User: The target is a DUF1330 domain-containing protein: MKNYIITQFIFLNEGKEEDFLQYEEAVLPLLKNHNGLLRWRIRPDKENIIHPAGDEQPFEIHIVYFDSKDDFLAYKNDPERLKHTGLAESAVKKIILIESEGTNRNEK
The starting binder is an antibody Fv: VH: QVQLQQSGGGSVKPGGSLKLSCSASGFTVKSAYVSWVRQTPEKRLEWVASMIGPPVELYPDTVKGRFTISRDTVKNIVYLQMSSLRSEDTAMYYCVRNLDDHSYWGQGTTVTVSS VL: DVLLTQTPLSLPVSLGEQASISCRSSQSLLDYFGFTSLEWYLQKPGQSPKLLIYKVSNRASGVPDRFSGSGSGTDFTLKISRVEAEDLGIYYCFQSKAIPFTFGGGTKLEIK

Predicted starting complex, target first:
């Protein structure tokens, strides 16, 4: 059972999609080194966002599970991830972040 | 209850070595995020080391190559090995465990480096 | 390196007055994940530092509600609505967005 959950709605600067995908290719594989699991990586179509009240559309939505807060902090501060921080900062316009805690019980 | 009990400080001459200990209770140090922070005689606080998971150790350039953070998971102790000590390393050293809304600091250990 | 500049360096107050301490960062403390990793600590005489505020505005466990944090990006403020004798000491801001992690220079809260 995962104890710490990060949900991100990721909005990109115009024309930065390829740079962001390059960032993801480098850093998402590191999650497994820190007891992290990319549970959902969703790329919504504009047509499938039902209430787009003129607001910006997220490029991707991520839901990531970690066994603990310590594991998240280890991922966040991993030197291999930090090599790519500049690429993410240039590509990402904003993030809507939700952090939550899971139960320690197994599902089913 | 989380507690951090420190030991191992003292006085040394420049170029000397010391090993600081931080005995933890209330959590295991095996995969815990633990840091060392020092306070200079001028009361400035400086981060000097962090250990996150076994492969990840972080240091500022001012101590990189001279200080090493490590752990003993059987005794549940975090260490700071200090070598090539300089007078500017004179400080009160704290081990620290932060978890967002809680902060756990050891009582502090004095290190004095002087001729 | 991220420089945190605190003002004032010394803040004399009368008990019961409001106090306000500023922390300015040389770069934005908003990270990729959407956190702003800015904390406030109080060190009372003869004690270890104690966490007051984390993530800009959240009070740590057991911290009285007369303490409040605010700010965003590069500018942050700690307020004490009614200073009590137990609040005297040195206040530090701290950032853990960028390595090396850094503290502000401190603000000494003392009796006027």
């Amino acid at each position: 059972m995962k104890n710490y959950i990060i949900t991100q709605f990721i909005f990109l600067n115009e024309g930065k999609e390829e740079d962001f995908l390059q960032y993801e290719e480098a850093v998402l594989p590191l999650l497994k080194n820190h007891n992290g699991l990319l549970r959902w990586r969703i790329r919504p179509d504009k047509e499938n966002i039902i209430h787009p009240a003129g607001d910006e559309q997220p490029f991707e939505i991520h839901i990531v599970y970690f066994d603990s807060k310590d594991d998240f902090l280890a991922y966040k501060n991993d030197p291999e991830r930090l090599k790519h921080t500049g690429l993410a900062e240039s590509a990402v316009k904003k993030i809507i972040l939700i952090e939550s805690e899971g139960t320690n019980r197994n599902e089913k | 209850q989380v507690q951090l009990q420190q030991s191992g400080g003292g006085s040394v001459k420049p170029g000397g070595s010391l090993k600081l200990s931080c005995s933890a209770s209330g959590f295991t140090v095996k995969s815990a995020y633990v840091s060392w922070v020092r306070q200079t005689p001028e009361k400035r606080l400086e981060w000097v080391a962090s250990m996150i998971g076994p492969p990840v150790e972080l240091y500022p350039d001012t101590v990189k190559g001279r200080f090493t953070i490590s752990r003993d998971t059987v005794k549940n102790i975090v260490y700071l090995q200090m070598s090539s000590l300089r007078s500017e390393d004179t400080a009160m050293y704290y081990c620290v465990r932060n978890l967002d809304d809680h902060s756990y600091w050891g009582q502090g250990t004095t290190v004095t480096v002087s001729s | 390196d991220v420089l945190l500049t605190q003002t004032p360096l010394s803040l004399p107050v009368s008990l019961g007055e409001q106090a306000s301490i500023s922390c300015r960062s040389s770069q934005s403390l908003l990270d990729y994940f959407g956190f702003t990793s800015l904390e406030w600590y109080l060190q009372k005489p003869g004690q270890s530092p104690k966490l007051l505020i984390y993530k800009v505005s959240n009070r740590a466990s057991g911290v009285p509600d007369r303490f409040s944090g605010s700010g965003s990006g590069t500018d942050f403020t700690l307020k004490i609505s009614r200073v009590e004798a137990e609040d005297l000491g040195i206040y530090y801001c701290f950032q853990s967005k960028a390595i090396p992690f850094t503290f502000g220079g401190g603000t000494k809260l003392e009796i006027k």
Where do they meet?

Expert: All structures and outcomes here are computed, not measured. Numbering runs sequentially along each chain; H: and L: mark the binder's heavy and light chains, and target residues have no prefix.

The heavy chain lies along the helix from K69 to N77, with salt bridges from H:R97 to D70 and H:D100 to K69. The rings of L:Y32, L:F33 and L:F35 cover a largely hydrophobic patch that includes F20, F72 and L97. Around it, L:D31 pairs with K76, L:K55 with E99 and L:K97 with E89. This design is the first reference, and any variant that improves on the reference replaces it.

User: How would binding shift with H:P55R/H:L99G?

Expert: It is predicted to strengthen. In CDR-H2, H:P55 has no stable contact, whereas the long arginine lies against N33 and H34 and hydrogen-bonds to the N33 backbone. H:L99G removes only a faint touch on D70. The arginine plausibly outweighs the backbone hydrogen bonds lost at H:Y33 and L:S96, though neither swap is tested alone. Both enter the reference.

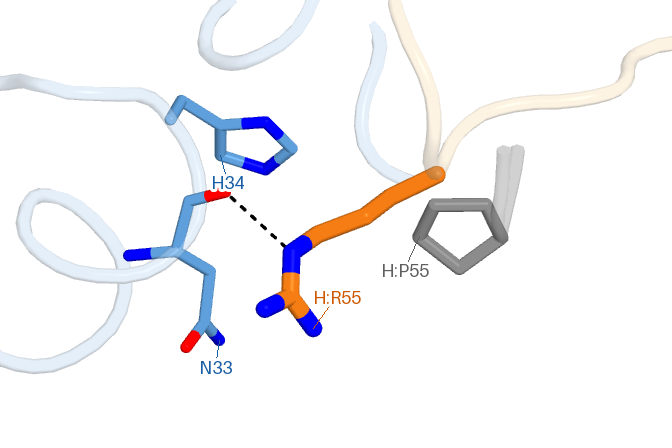
H:P55R beside N33 and H34, with the old side chain gray, the new one orange and target residues blue. Dashes in these pictures mark polar contacts in a single prediction; a bond that most other predictions lack is treated as absent in the text.

User: What is the impact of H:S31Y/H:Y33T?

Expert: Predicted binding strength decreases, so the reference stays. In CDR-H1, H:Y31 only grazes D70, as the serine does. H:T33 gains hydrogen bonds to D70 but gives up the ring's packing against L73, and H:V56 loses D78. Polar contacts seem a poor substitute for that packing.

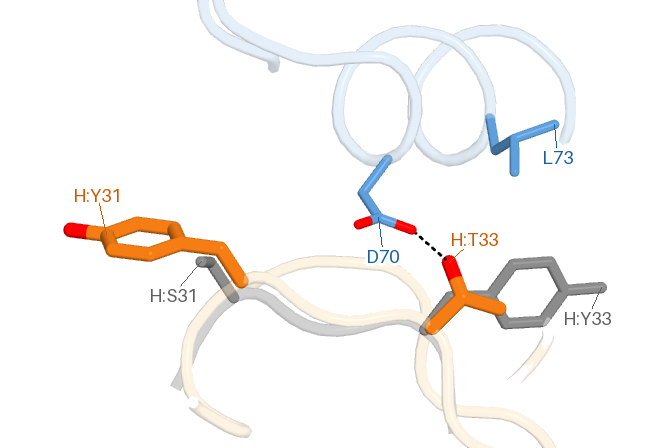
H:S31Y/H:Y33T with D70 and L73.

User: Does the binder attach better after L:Y32F/L:F33Y?

Expert: No, it is modelled to attach less well, and the variant is dropped. Without its hydroxyl, L:F32 in CDR-L1 keeps A88, V92 and I95 but loses F20 and Y23. L:Y33 trades Y75 and R81 for Q8, and L:F35 loses I6. Thinner coverage of the hydrophobic patch may be the cost.

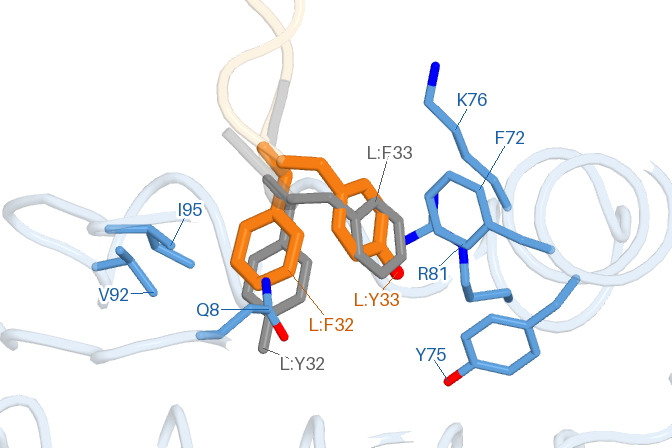
L:Y32F/L:F33Y among Q8, F72, Y75, K76, R81, V92 and I95.

User: True or false: H:A32L/H:Y33L would boost affinity.

Expert: False; predicted affinity goes down, and neither swap is kept. H:L32 adds a backbone hydrogen bond to D70, but H:L33 no longer rests on L73, and the salt bridge from H:R97 to D70 disappears. Leucine is hydrophobic, yet may lack the reach and flat face of a ring.

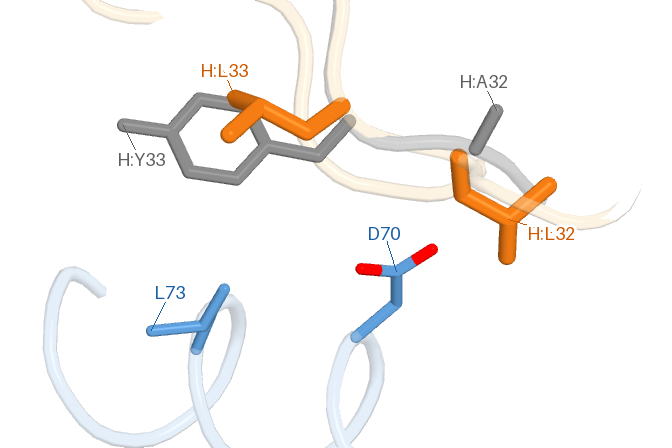
H:A32L/H:Y33L with D70 and L73.

User: What would you expect from H:S31T/H:R55P?

Expert: Expect much weaker binding, so the reference holds. Threonine at H:31 skims D70 just as serine does. Restoring proline at H:55 removes the hydrogen bond and packing at N33, leaving a faint touch on H34, while H:V56 comes off D78. Losing the arginine is the likelier cause.

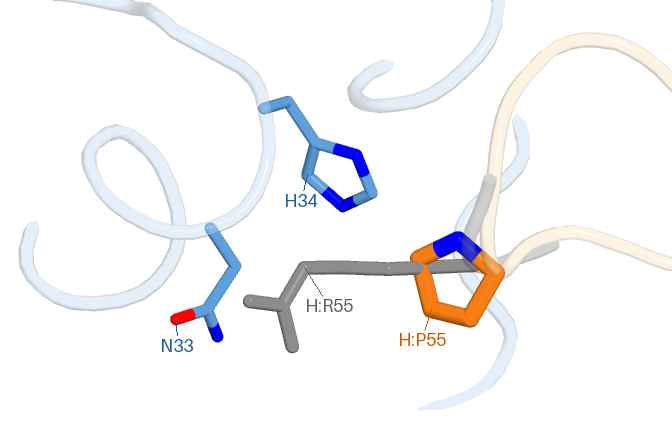
H:R55P with N33 and H34.

User: Is binding worse or better with H:R55L/H:V56H?

Expert: Far worse in the prediction, and the pair is discarded. H:L55 has no lasting hold on N33 or H34. H:H56 gives up valine's contact with A74 while gaining P79 and a hydrogen bond to D78. That apparently cannot offset the missing arginine and the packing lost at H:I52, H:L58 and L:D31.

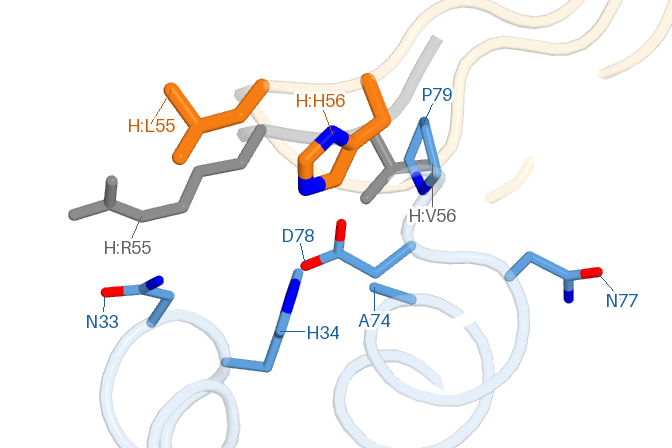
H:R55L/H:V56H among N33, H34, A74, N77, D78 and P79.

User: How would binding shift with H:R55K/L:S37F?

Expert: It is predicted to weaken, leaving the reference unchanged. Lysine keeps the charge but hardly reaches N33, suggesting that arginine's flat, hydrogen-bonding tip matters. In CDR-L1, L:F37 lies against L73 and K76 but cannot make serine's hydrogen bond to K76. L:D31 also loses its salt bridge there, depriving K76 of polar partners.

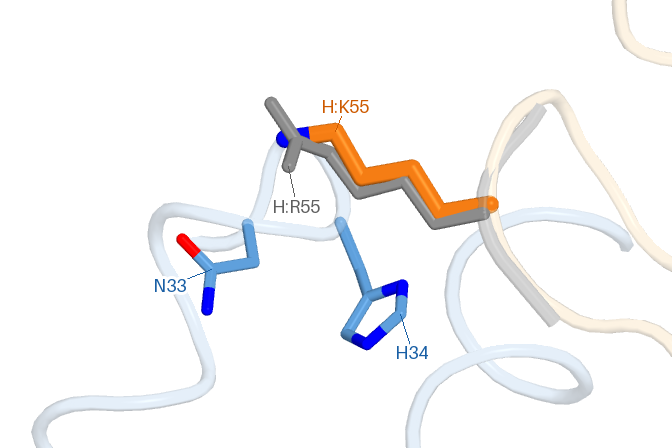
H:R55K with N33 and H34.

User: Identify the impact of H:R55P/H:D100E.

Expert: Computed binding strength decreases, so neither is adopted. Proline again gives up the hold on N33 and H34. In CDR-H3, the longer H:E100 keeps the salt bridge to K69 but loses the packing against it, and remains near the like-charged E99. Either swap could contribute.

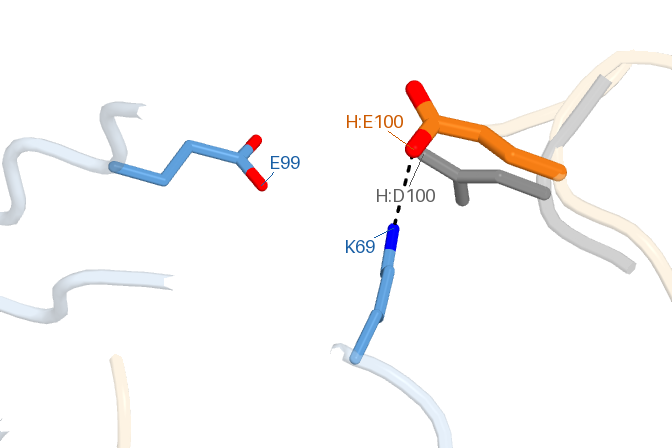
H:D100E with K69 and E99.

User: Does the binder attach better after H:Y33F/L:S37E?

Expert: Yes, it is predicted to attach better, and this variant becomes the reference. H:F33 still rests on L73, so the hydroxyl looks dispensable. L:E37 turns a hydrogen bond to K76 into a salt bridge, joining L:D31 at that lysine. This charge pairing plausibly helps, although the swaps come together and L:K55 loses its bridge to E99.

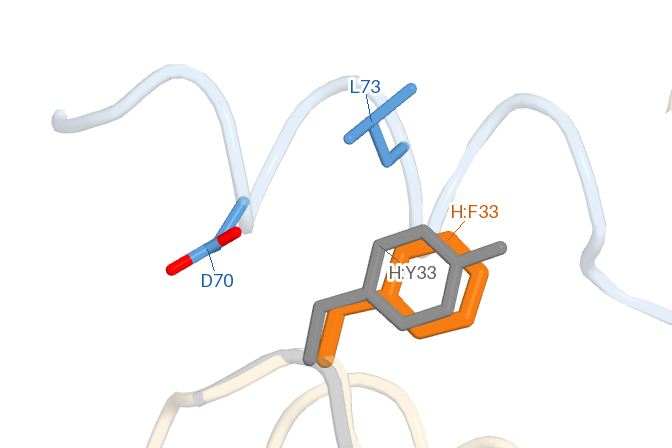
H:Y33F with D70 and L73.

User: True or false: H:N98Q/H:D101A would boost affinity.

Expert: False; modelled affinity stays about level, and the reference stands. Either amide at H:98 merely brushes D70, and neither aspartate nor alanine at H:101 has a stable target contact. Both sit in CDR-H3, yet seem peripheral to this interface.

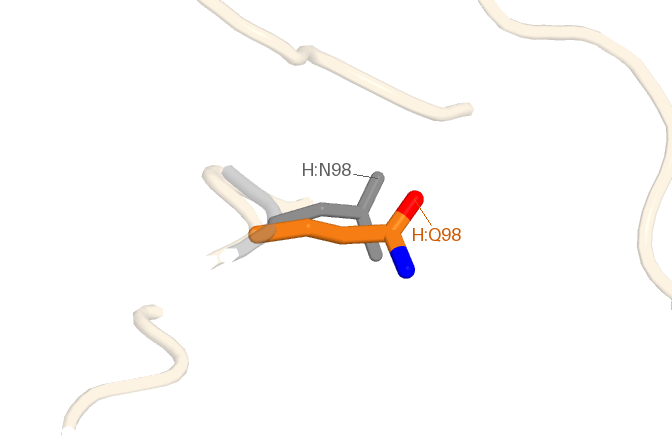
H:N98Q, with no target residue near enough to be drawn.

User: What would you expect from H:V56P/L:F33L?

Expert: Expect much weaker binding; both swaps are set aside. In the reference, H:V56 sits against A74 and D78, and L:F33 against F72, Y75, K76 and R81. The variant cannot be placed reliably on the target, so there are no new contacts to explain the result. Proline might distort CDR-H2, or leucine might underfill the ring's space.

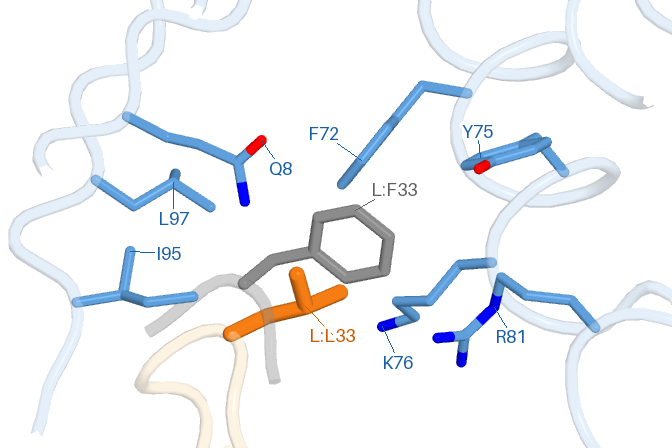
L:F33L among Q8, F72, Y75, K76, R81, I95 and L97.

User: Is binding worse or better with H:P54K/L:F33Y?

Expert: Better, by prediction, and both join the reference. L:Y33 keeps F72 and K76 while exchanging Y75 and R81 for the strand residues Q8 and L97, and L:I99 gains L82. H:K54 just grazes N35, where proline has no stable contact. Some contacts go, including H:R55's bond to the N33 backbone and L:F35's packing against I6.

L:F33Y also appears in the weaker variant with L:Y32F. That casts suspicion on L:Y32F, but the backgrounds differ, and removing the proline may contribute here.

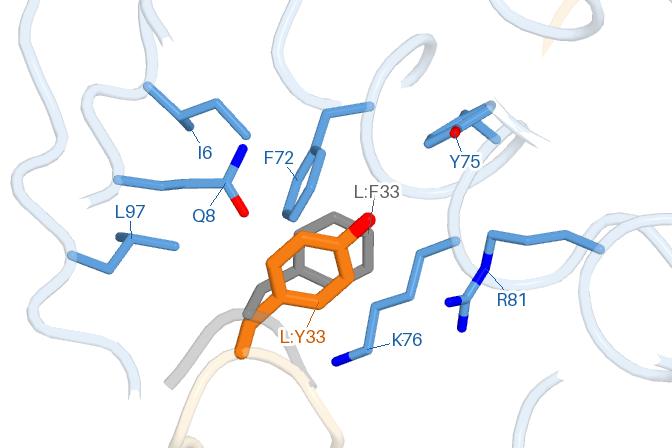
L:F33Y among I6, Q8, F72, Y75, K76, R81 and L97.

User: How would binding shift with L:L30Y/L:D31Y?

Expert: It is expected to weaken, so the reference stays. L:Y30 picks up only glancing contacts with K94 and I95. L:Y31 lies against K76 and hydrogen-bonds to R81, but forfeits aspartate's salt bridge. L:Y32 gains hydrogen bonds to Y23 and R81, which seem not to repay the lost charge pair and the packing lost at I95 and L82.

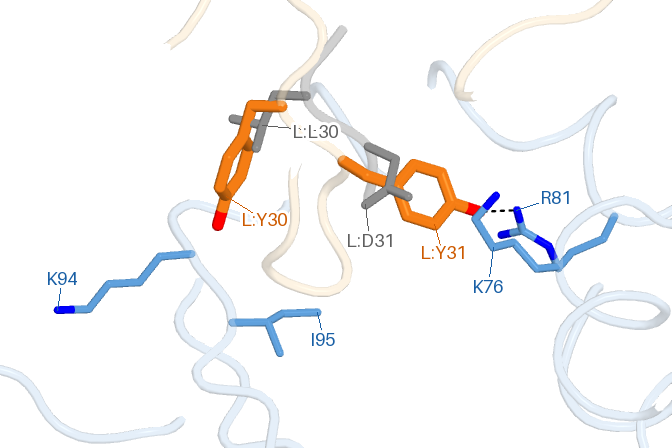
L:L30Y/L:D31Y with K76, R81, K94 and I95.

User: What is the impact of H:S31V/L:F101D?

Expert: Predicted binding strength is essentially unaffected, and neither is carried forward. H:V31 skims D70 and D71 as serine does, and now S68 too. In CDR-L3, L:D101 loses only a light touch on N77. Elsewhere, L:Y33 gains R81 while L:I99 loses L82, perhaps an even trade.

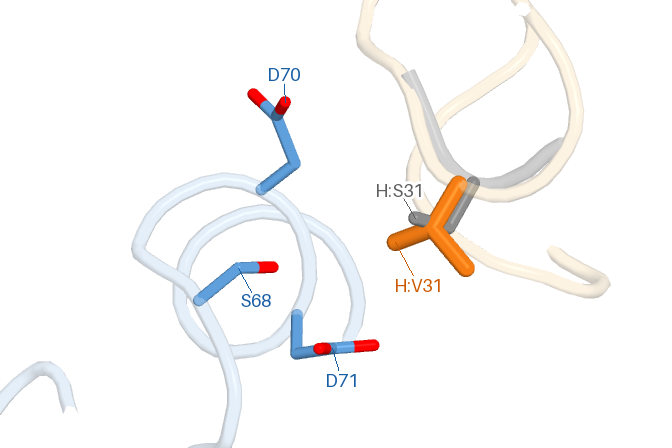
H:S31V with S68, D70 and D71.

User: Does the binder attach better after L:D31L/L:S96K?

Expert: No, it is predicted to attach far less well, and the reference holds. L:L31 loses both the salt bridge and the packing at K76. L:K96 brushes N77, like the serine, but also brings a positive charge near K76. L:Y33 comes away from Q8 and F72, so disturbing the charges around K76 may unsettle the neighboring ring too.

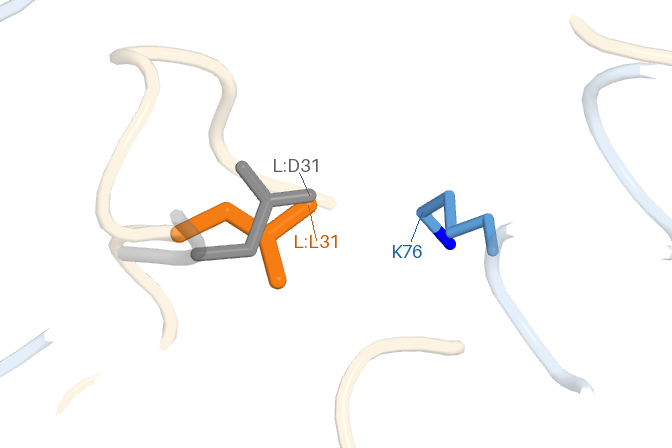
L:D31L with K76.

User: True or false: L:D31R/L:Y33D would boost affinity.

Expert: False; computed affinity falls sharply, and the variant is dropped. L:R31 still lies against K76, but replaces the salt bridge with a like charge near R81. The small, charged L:D33 loses the ring's packing against Q8, F72, K76 and L97, and L:K97 loses its bridge to E89. Repulsion and an uncovered hydrophobic patch probably combine.

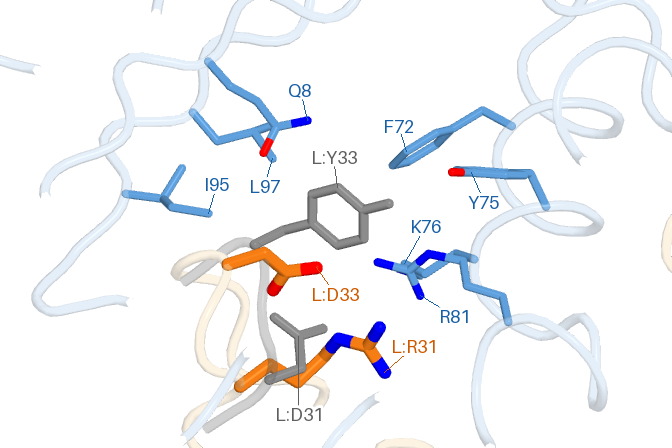
L:D31R/L:Y33D among Q8, F72, Y75, K76, R81, I95 and L97.

User: Which design is best overall?

Expert: The one carrying H:Y33F/H:P54K/H:P55R/H:L99G/L:F33Y/L:S37E. It is predicted to bind far better than the start, with a confidently modelled interface.
Its sequence is: VH: QVQLQQSGGGSVKPGGSLKLSCSASGFTVKSAFVSWVRQTPEKRLEWVASMIGKRVELYPDTVKGRFTISRDTVKNIVYLQMSSLRSEDTAMYYCVRNGDDHSYWGQGTTVTVSS VL: DVLLTQTPLSLPVSLGEQASISCRSSQSLLDYYGFTELEWYLQKPGQSPKLLIYKVSNRASGVPDRFSGSGSGTDFTLKISRVEAEDLGIYYCFQSKAIPFTFGGGTKLEIK

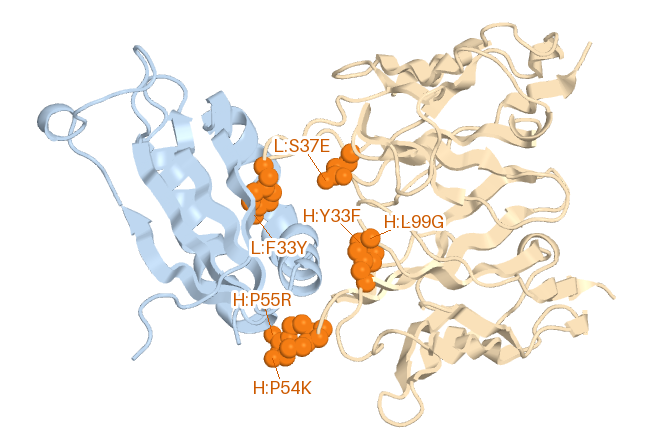
The whole final complex, with the target pale blue, the binder pale orange and side chains that differ from the start as orange spheres.

User: What does this target want from a binder?

Expert: The predictions favor aromatic rings over its hydrophobic patch, bordered by matching charges. In the light chain, that means L:Y32 against F20, Y23 and V92, rings at L:33 and L:35 against F72 and L97, acids at L:31 and L:37 for K76, and L:K97 for E89.

In the heavy chain, they favor a ring at H:33 over L73 and arginine at H:55 reaching N33 and H34. The aliphatic H:I52, H:V56 and H:L58 cover the stretch from L73 to P79, while H:R97 and H:D100 pair with D70 and K69.

The swaps all come in pairs, so single-position lessons are inferences. Still, the predictions disfavor removing the acid at L:31, replacing the rings at H:33 or L:33 with nonaromatic side chains, and putting proline, leucine or lysine at H:55. Swaps at the fringe, such as H:N98Q/H:D101A and H:S31V/L:F101D, appear tolerated but bring no predicted gain.